Tuning a minibinder against a bacterial EthD family reductase

The target was a bacterial EthD family reductase: MIRVLTLYPSKEGSKFNFDYYINKHMKLVRDRLGDSLLKDEVDQGLGTIEPGTPAPFQVVCHMWFNSMDEMRESMGTHGPELVADIPNYTDIVPVSQVSEISVS

The starting design was a minibinder of 72 residues: PSRKFILAFKKFKAFVQGLLEKAKKGEPPPEVVLKTLMQDARIFFGPYANDPRIKEDFQDVKEILAQAIALA

Co-folded model of the target and the binder:
């Protein structure tokens, strides 16, 4: 099972419209990726383990796929349209990580 | 790669070519879009960069995005 993380770094002076992200962008993501997207979760960063320290990532999206091939085919097909929506909610270039889930 | 994947990559190339044409007309897409598309190209298509069915198109996509970024 494959997890894709999309991490939006905390950045001074940047904007992130969370209501648009949850209500518009993530609905577009689910609609386009369809059955290839097994599950998605979105986190808002609260901080680090040390009190008073800002979170390094203000928003993190988690997406689950059955395999690397299914993920690449689905994200490759729909990616440009999903990326074109980013300016509607942020000017932050996300960091992406693809991982194999070894223990769950 | 599958036939569906090769078609998806050709659509990706067509999309970024359209962005470059807008950038040349003085209407570049936001930098966040171009930089994210460059990352996505590497992540999703990069494993097949030497496959003869997509090799030339992959090099074209990188050049198209680099030109559009320079104009943004």
């Amino acid at each position: 099972m494959i997890r894709v993380l999309t991490l939006y770094p905390s950045k001074e002076g940047s904007k992130f419209n969370f209501d648009y992200y949850i209500n518009k962008h993530m609905k577009l993501v689910r609609d386009r990726l369809g059955d290839s997207l097994l599950k998605d979760e979105v986190d808002q960063g609260l901080g680090t383990i040390e009190p008073g320290t800002p979170a390094p990532f203000q928003v993190v999206c988690h997406m689950w796929f059955n395999s690397m091939d299914e993920m690449r085919e689905s994200m490759g097909t729909h990616g440009p349209e999903l990326v074109a929506d980013i300016p509607n909610y942020t000017d932050i270039v996300p960091v992406s990580q693809v991982s194999e889930i070894s223990v769950s | 790669p599958s036939r569906k994947f090769i078609l998806a990559f050709k659509k990706f190339k067509a999309f970024v070519q359209g962005l470059l044409e807008k950038a040349k007309k003085g209407e570049p897409p936001p930098e966040v879009v171009l930089k994210t598309l460059m990352q996505d190209a590497r992540i999703f298509f990069g494993p097949y960069a030497n496959d003869p069915r997509i090799k030339e198109d992959f090099q074209d996509v990188k050049e198209i995005l680099a030109q559009a970024i320079a104009l943004a």

The site on the target ran along a helical stretch from D69 to P87, then through a loop at T90 to P94 and into a strand. The binder's first helix lay against target R72, E73, G76, T77 and P80. Its second helix covered the hydrophobic patch around target V83, I86, P87 and V93 and reached back to M71 and M75.

All structures and outcomes here were computed, with nothing measured in a lab. Each step placed one or more mutations in the best binder so far, called the incumbent.

Step 1 combined K4E, F15Y, T36S and F44L. On the target, K4 had touched E73, F15 had touched P80, T36 had met V83, I86 and P94, and F44 had met M71, R72 and M75. The variant was predicted to bind about as well as the incumbent, which stayed. E4 put a negative charge beside target E73, Y15 kept P80, S36 held only V83, and L44 held R72 and M75. Helpful and harmful mutations may have cancelled.

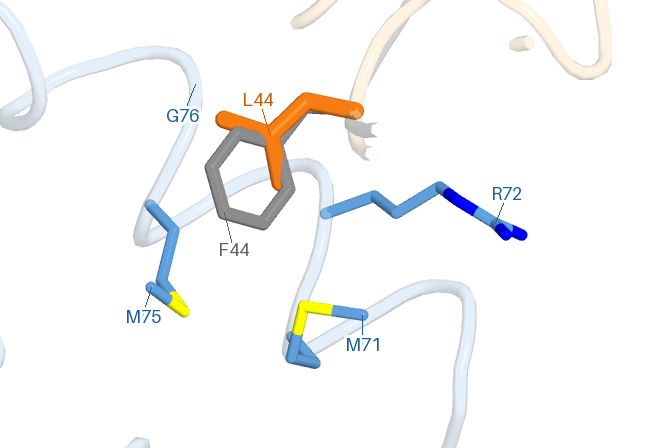
F44L is shown with the old side chain in gray, the new one in orange, and target M71, R72, M75 and G76 in blue. These views use one predicted model apiece and draw its polar contacts as dashes; the text goes by what most predictions agree on, which may be fewer bonds.

Step 2 tried K25N, P28K, T36S and F44N. Binder K25 and P28 had no lasting target contact, while T36 and F44 held the second helix against target residues including I86 and M71. In silico, affinity declined relative to the incumbent. S36 again reached only target V83, and N44 met M75 and G76. Lost hydrophobic contact was a plausible cause, though no single mutation could be blamed.

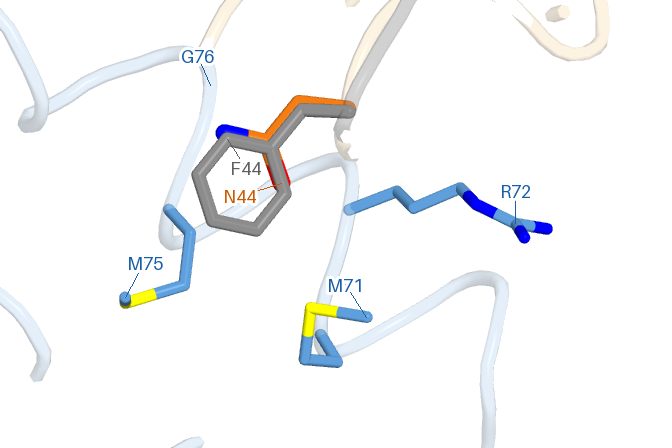
F44N is shown with target M71, R72, M75 and G76.

Step 3 made A8N in the first helix, where the alanine had rested on target G76 and T77. When binding was modelled, the result was parity with the incumbent. N8 formed a hydrogen bond to target T77 but left G76, apparently an even trade.

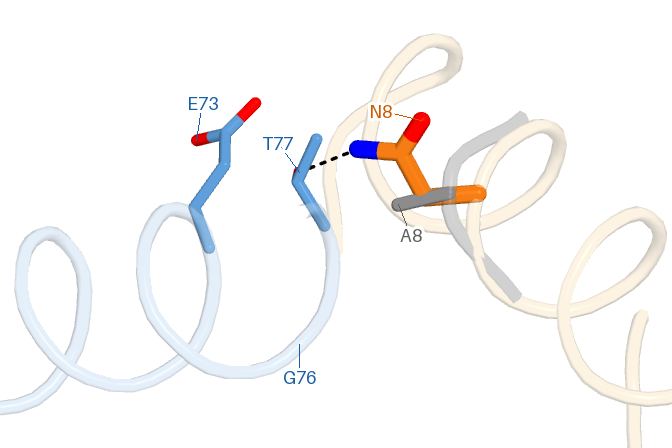
A8N is shown with target E73, G76 and T77.

Step 4 made F12M one turn further along, replacing a ring that lay on target P80. The binder with F12M was predicted to match the incumbent. Methionine lay on the same proline, suggesting that a flexible hydrophobic chain could stand in for the ring.

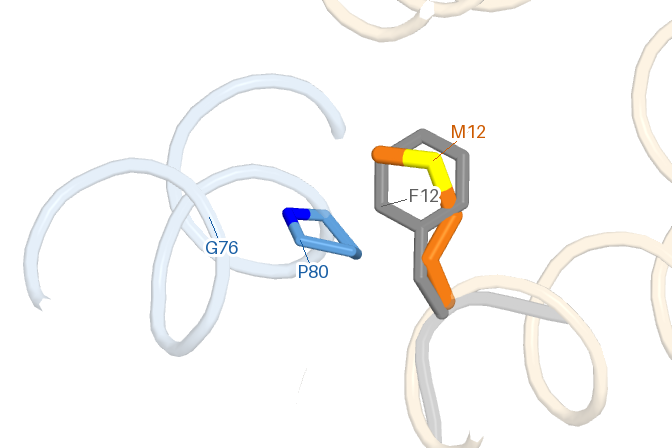
F12M is shown with target G76 and P80.

Step 5 made F5Y near the start of the first helix, where the phenylalanine had leaned on target R72. As I read the prediction, F5Y was a non-event for binding. Y5 touched target E73 as well as R72, but the added hydroxyl seemed to contribute little. The starting design remained the incumbent.

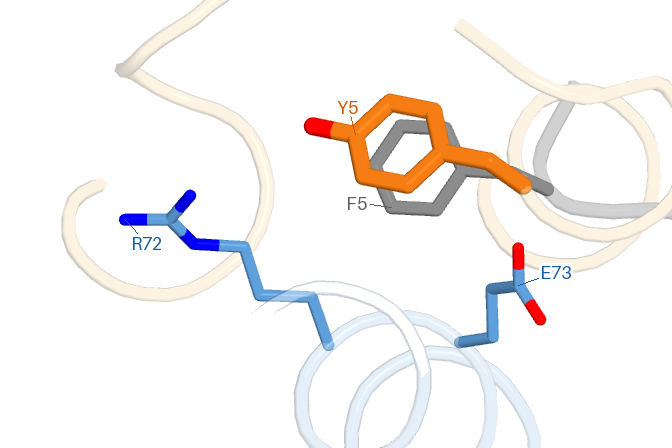
F5Y is shown with target R72 and E73.

Step 6 made F44L alone, replacing the second-helix ring that sat on target M71, R72 and M75. The variant was predicted to be a far stronger binder and became the incumbent. L44 kept those partners, and its backbone formed a hydrogen bond to R72. The first helix also gained contacts: binder A8 with target E73, K11 with T77, and F12 with G76. The smaller side chain probably let both helices settle closer. In step 1, the accompanying mutations had evidently masked this benefit.

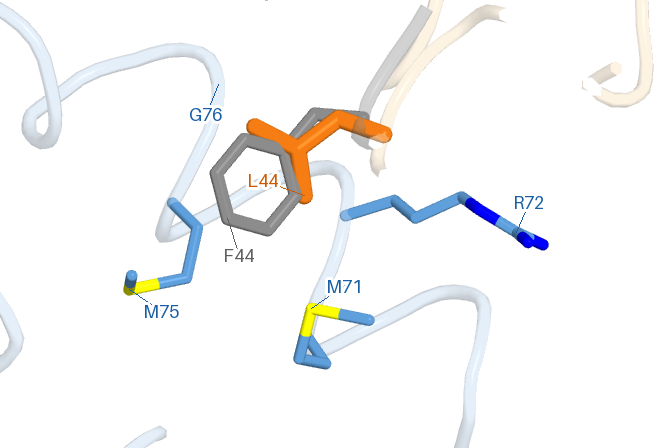
F44L is shown with target M71, R72, M75 and G76.

Step 7 made F5M, again replacing the ring against target R72. In silico, affinity improved over the incumbent, and F5M was carried forward with F44L. M5 spread across target D69, R72 and E73, and the backbone of binder I43 gained a hydrogen bond to R72, although L44 left target M71. A flexible chain may have fitted among these long, charged side chains better than either aromatic ring.

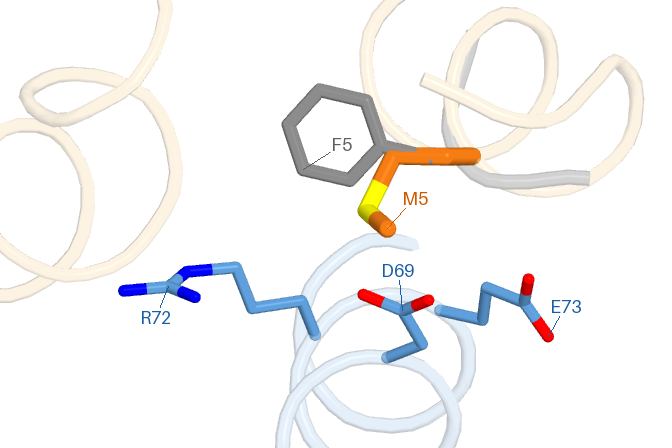
F5M is shown with target D69, R72 and E73.

Step 8 made V33M in the second helix, where the valine had touched target A84 and P87. Modelled binding showed a loss relative to the incumbent. M33 kept only A84, and the first helix lost contacts with target D69, E73 and G76. Compact valine probably suited this spot better than a long chain did.

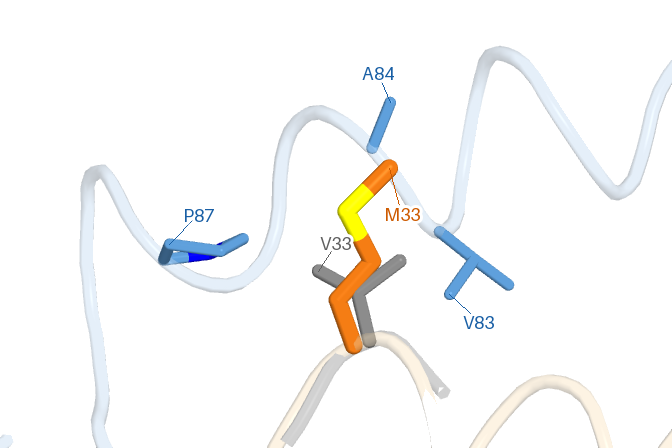
V33M is shown with target V83, A84 and P87.

Step 9 made A72R at the binder's C-terminus, where the alanine had no regular partner on the target. The variant was expected to match the incumbent and was not kept. The arginine found no partner either, which likely explained the tie.

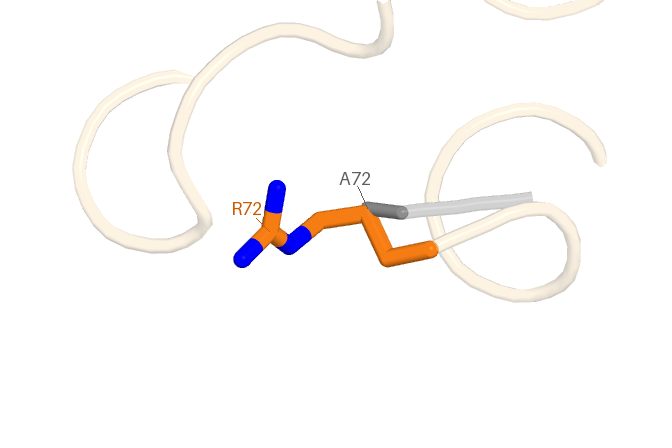
Binder A72R is shown, with no target residue near enough to draw.

Step 10 combined M5A, F12W, I43M and L44F. M5 had touched target D69, R72 and E73, and F12 had touched G76 and P80. The backbones of I43 and L44 had bonded to target R72, with L44 also resting on M75. This binder was predicted to underperform the incumbent. W12 formed a hydrogen bond to the backbone of target G76 and M43 reached S96 and V98, but A5 only grazed E73 and the bonds to R72 vanished. Giving up M5 and L44 probably outweighed any gain.

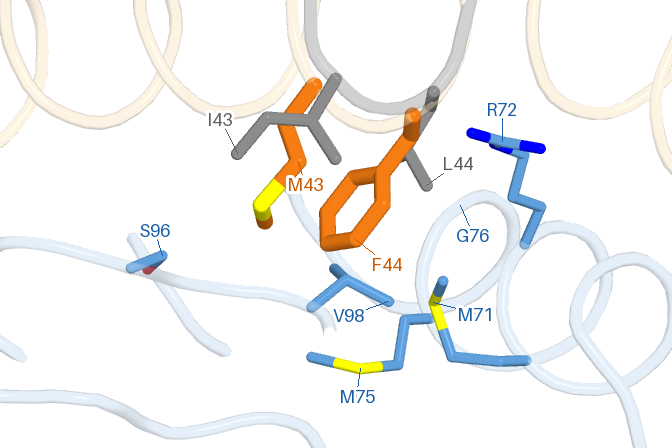
L44F and I43M are shown with target M71, R72, M75, G76, S96 and V98.

Step 11 made A8M, where the alanine by then lay against target E73, G76 and T77. I read the prediction as a large loss for binding. M8 kept G76 and T77, but binder M5, F12 and F15 lost target D69, G76 and E81, respectively. Asparagine had been tolerated here in the starting design, so the longer methionine may have wedged the helices apart.

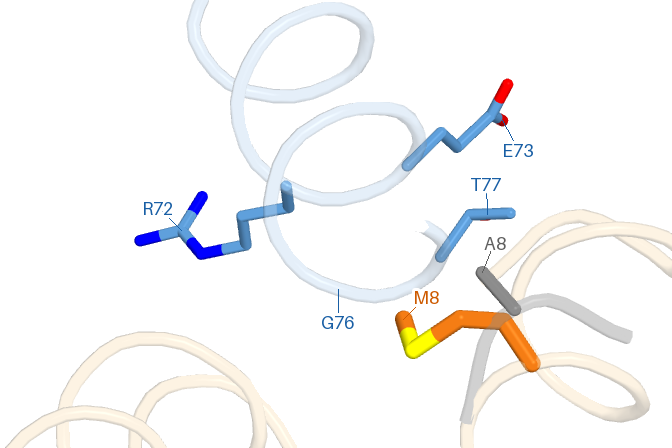
A8M is shown with target R72, E73, G76 and T77.

Step 12 combined A8D, F12Q, V32F and T36V. A8 and F12 had faced the target between E73 and P80, V32 had covered I86, P87, D91 and V93, and T36 had met V83, I86 and P94. The variant was predicted to be a far weaker binder than the incumbent. D8 and Q12 made hydrogen bonds to target T77 and the G76 backbone, but F32 lost D91 and V36 kept only V83. The new polar bonds apparently could not offset a poorer fit along the second helix.

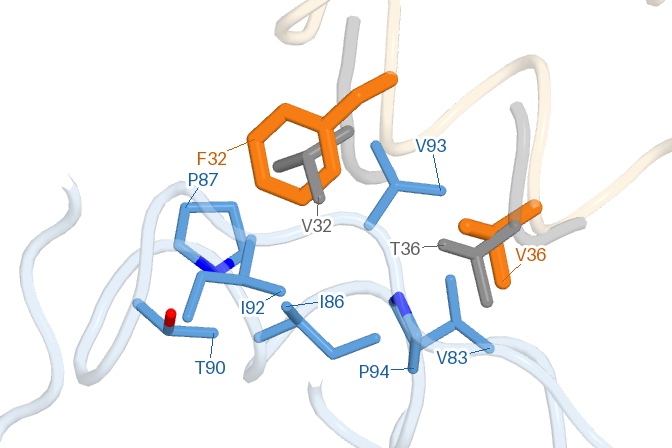
V32F and T36V are shown with target residues including V83, I86, P87, V93 and P94.

Step 13 made F12I, replacing the ring over target G76 and P80. Computed affinity declined relative to the incumbent. I12 kept both partners, yet the first helix lost contacts with target D69, E73 and E81. Since methionine had been tolerated earlier, the trouble may have been isoleucine's branching close to the backbone.

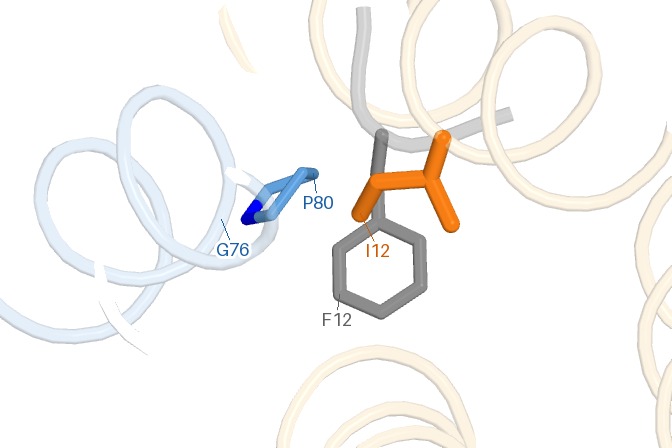
F12I is shown with target G76 and P80.

Step 14 made L37I in the second helix, where the leucine had bridged target P80 and V83. When binding was modelled, the result was a large loss relative to the incumbent. I37 reached only V83, and binder M5 lost target D69. Side-chain shape probably mattered, though these small contact changes hardly explained so large a drop.

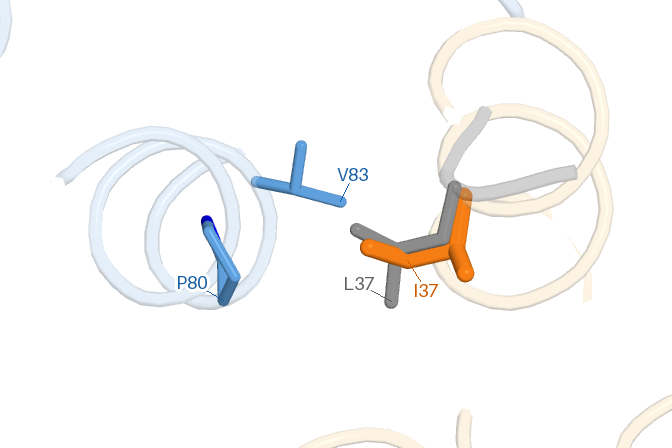
L37I is shown with target P80 and V83.

Step 15 made L44F alone, where the leucine had touched target R72 and M75 and bonded to R72 through its backbone. This binder was predicted to underperform the incumbent by a wide margin. F44 lay on target M71, M75 and G76 without that bond, and first-helix contacts with D69, E73 and G76 disappeared. This mirrored step 6 and supported the idea that the ring propped the binder away.

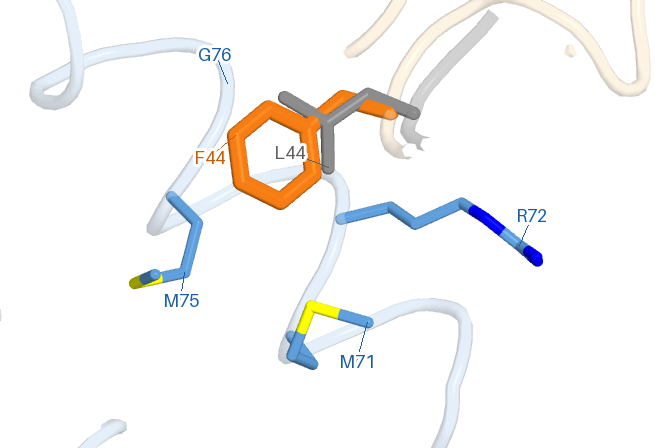
L44F is shown with target M71, R72, M75 and G76.

Step 16 combined F9A, F12W, F15Y and A72R. F9 had only brushed target R72, F12 had covered G76 and P80, and F15 had met P80, E81 and A84, while binder A72 had no stable contact. As I read the prediction, the set was a gain for binding, and all four mutations joined the incumbent. W12 bonded to the backbone of target G76 and lay over G79 and P80. Y15 kept only P80, binder A9 and R72 had no lasting partners, and M5 and A8 shed some contacts. Tryptophan's broad ring and NH donor offered a plausible reason for the gain, but F12W was never tested alone.

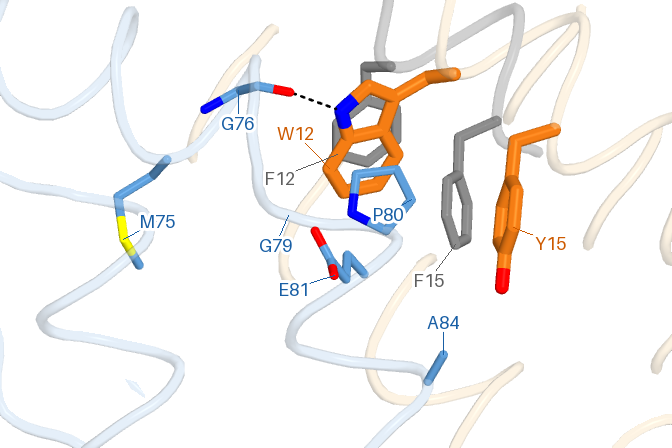
F12W and F15Y are shown with target M75, G76, G79, P80, E81 and A84.

Step 17 combined M5F, V32I, K35E and L44F. On the target, M5 had touched R72 and E73, V32 had covered I86, P87, D91 and V93, K35 had leaned on V93, and L44 had met R72 and M75. The variant was predicted to be a far weaker binder than the incumbent. F5 kept the same partners, I32 traded target P87 for T90 and I92, and E35 scarcely reached V93. F44 added target M71 and G76, while binder A8 lost G76 and W12 lost G79. Given step 15, L44F was the likeliest cause.

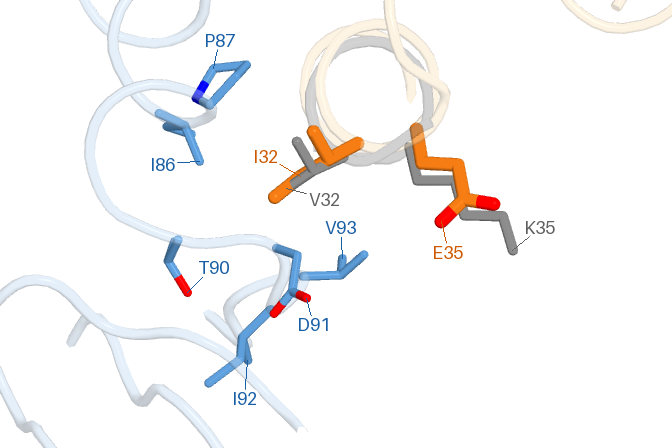
V32I and K35E are shown with target I86, P87, T90, D91, I92 and V93.

The best design overall came from step 16 and was predicted to bind far better than the start. It carried F5M, F9A, F12W, F15Y, F44L and A72R: PSRKMILAAKKWKAYVQGLLEKAKKGEPPPEVVLKTLMQDARILFGPYANDPRIKEDFQDVKEILAQAIALR

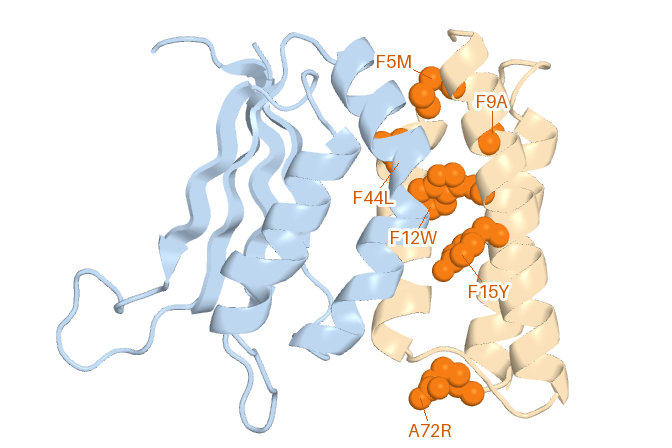
The final complex is shown with the target in pale blue, the binder in pale orange, and side chains that differ from the start as orange spheres.

The predictions favored a binder whose two helices sat close against this target. The clearest preference was leucine over phenylalanine at binder position 44, against target R72 and M75, followed by flexible methionine at position 5, against R72 and E73. Position 8 was best kept small opposite target G76. Position 12 suited an aromatic or unbranched hydrophobic side chain over target P80, with tryptophan supported only as part of a group.

Along the target patch of V83, I86, P87, V93 and P94, the predictions favored keeping compact V33 and longer L37 in the binder. They also favored compact V32 and T36, on the weaker evidence of combined mutations. The things to avoid were phenylalanine at 44, methionine at 8 or 33, and isoleucine at 12 or 37. Added hydrogen bonds did not reliably raise predicted affinity, and the fit of the side chains appeared to matter more.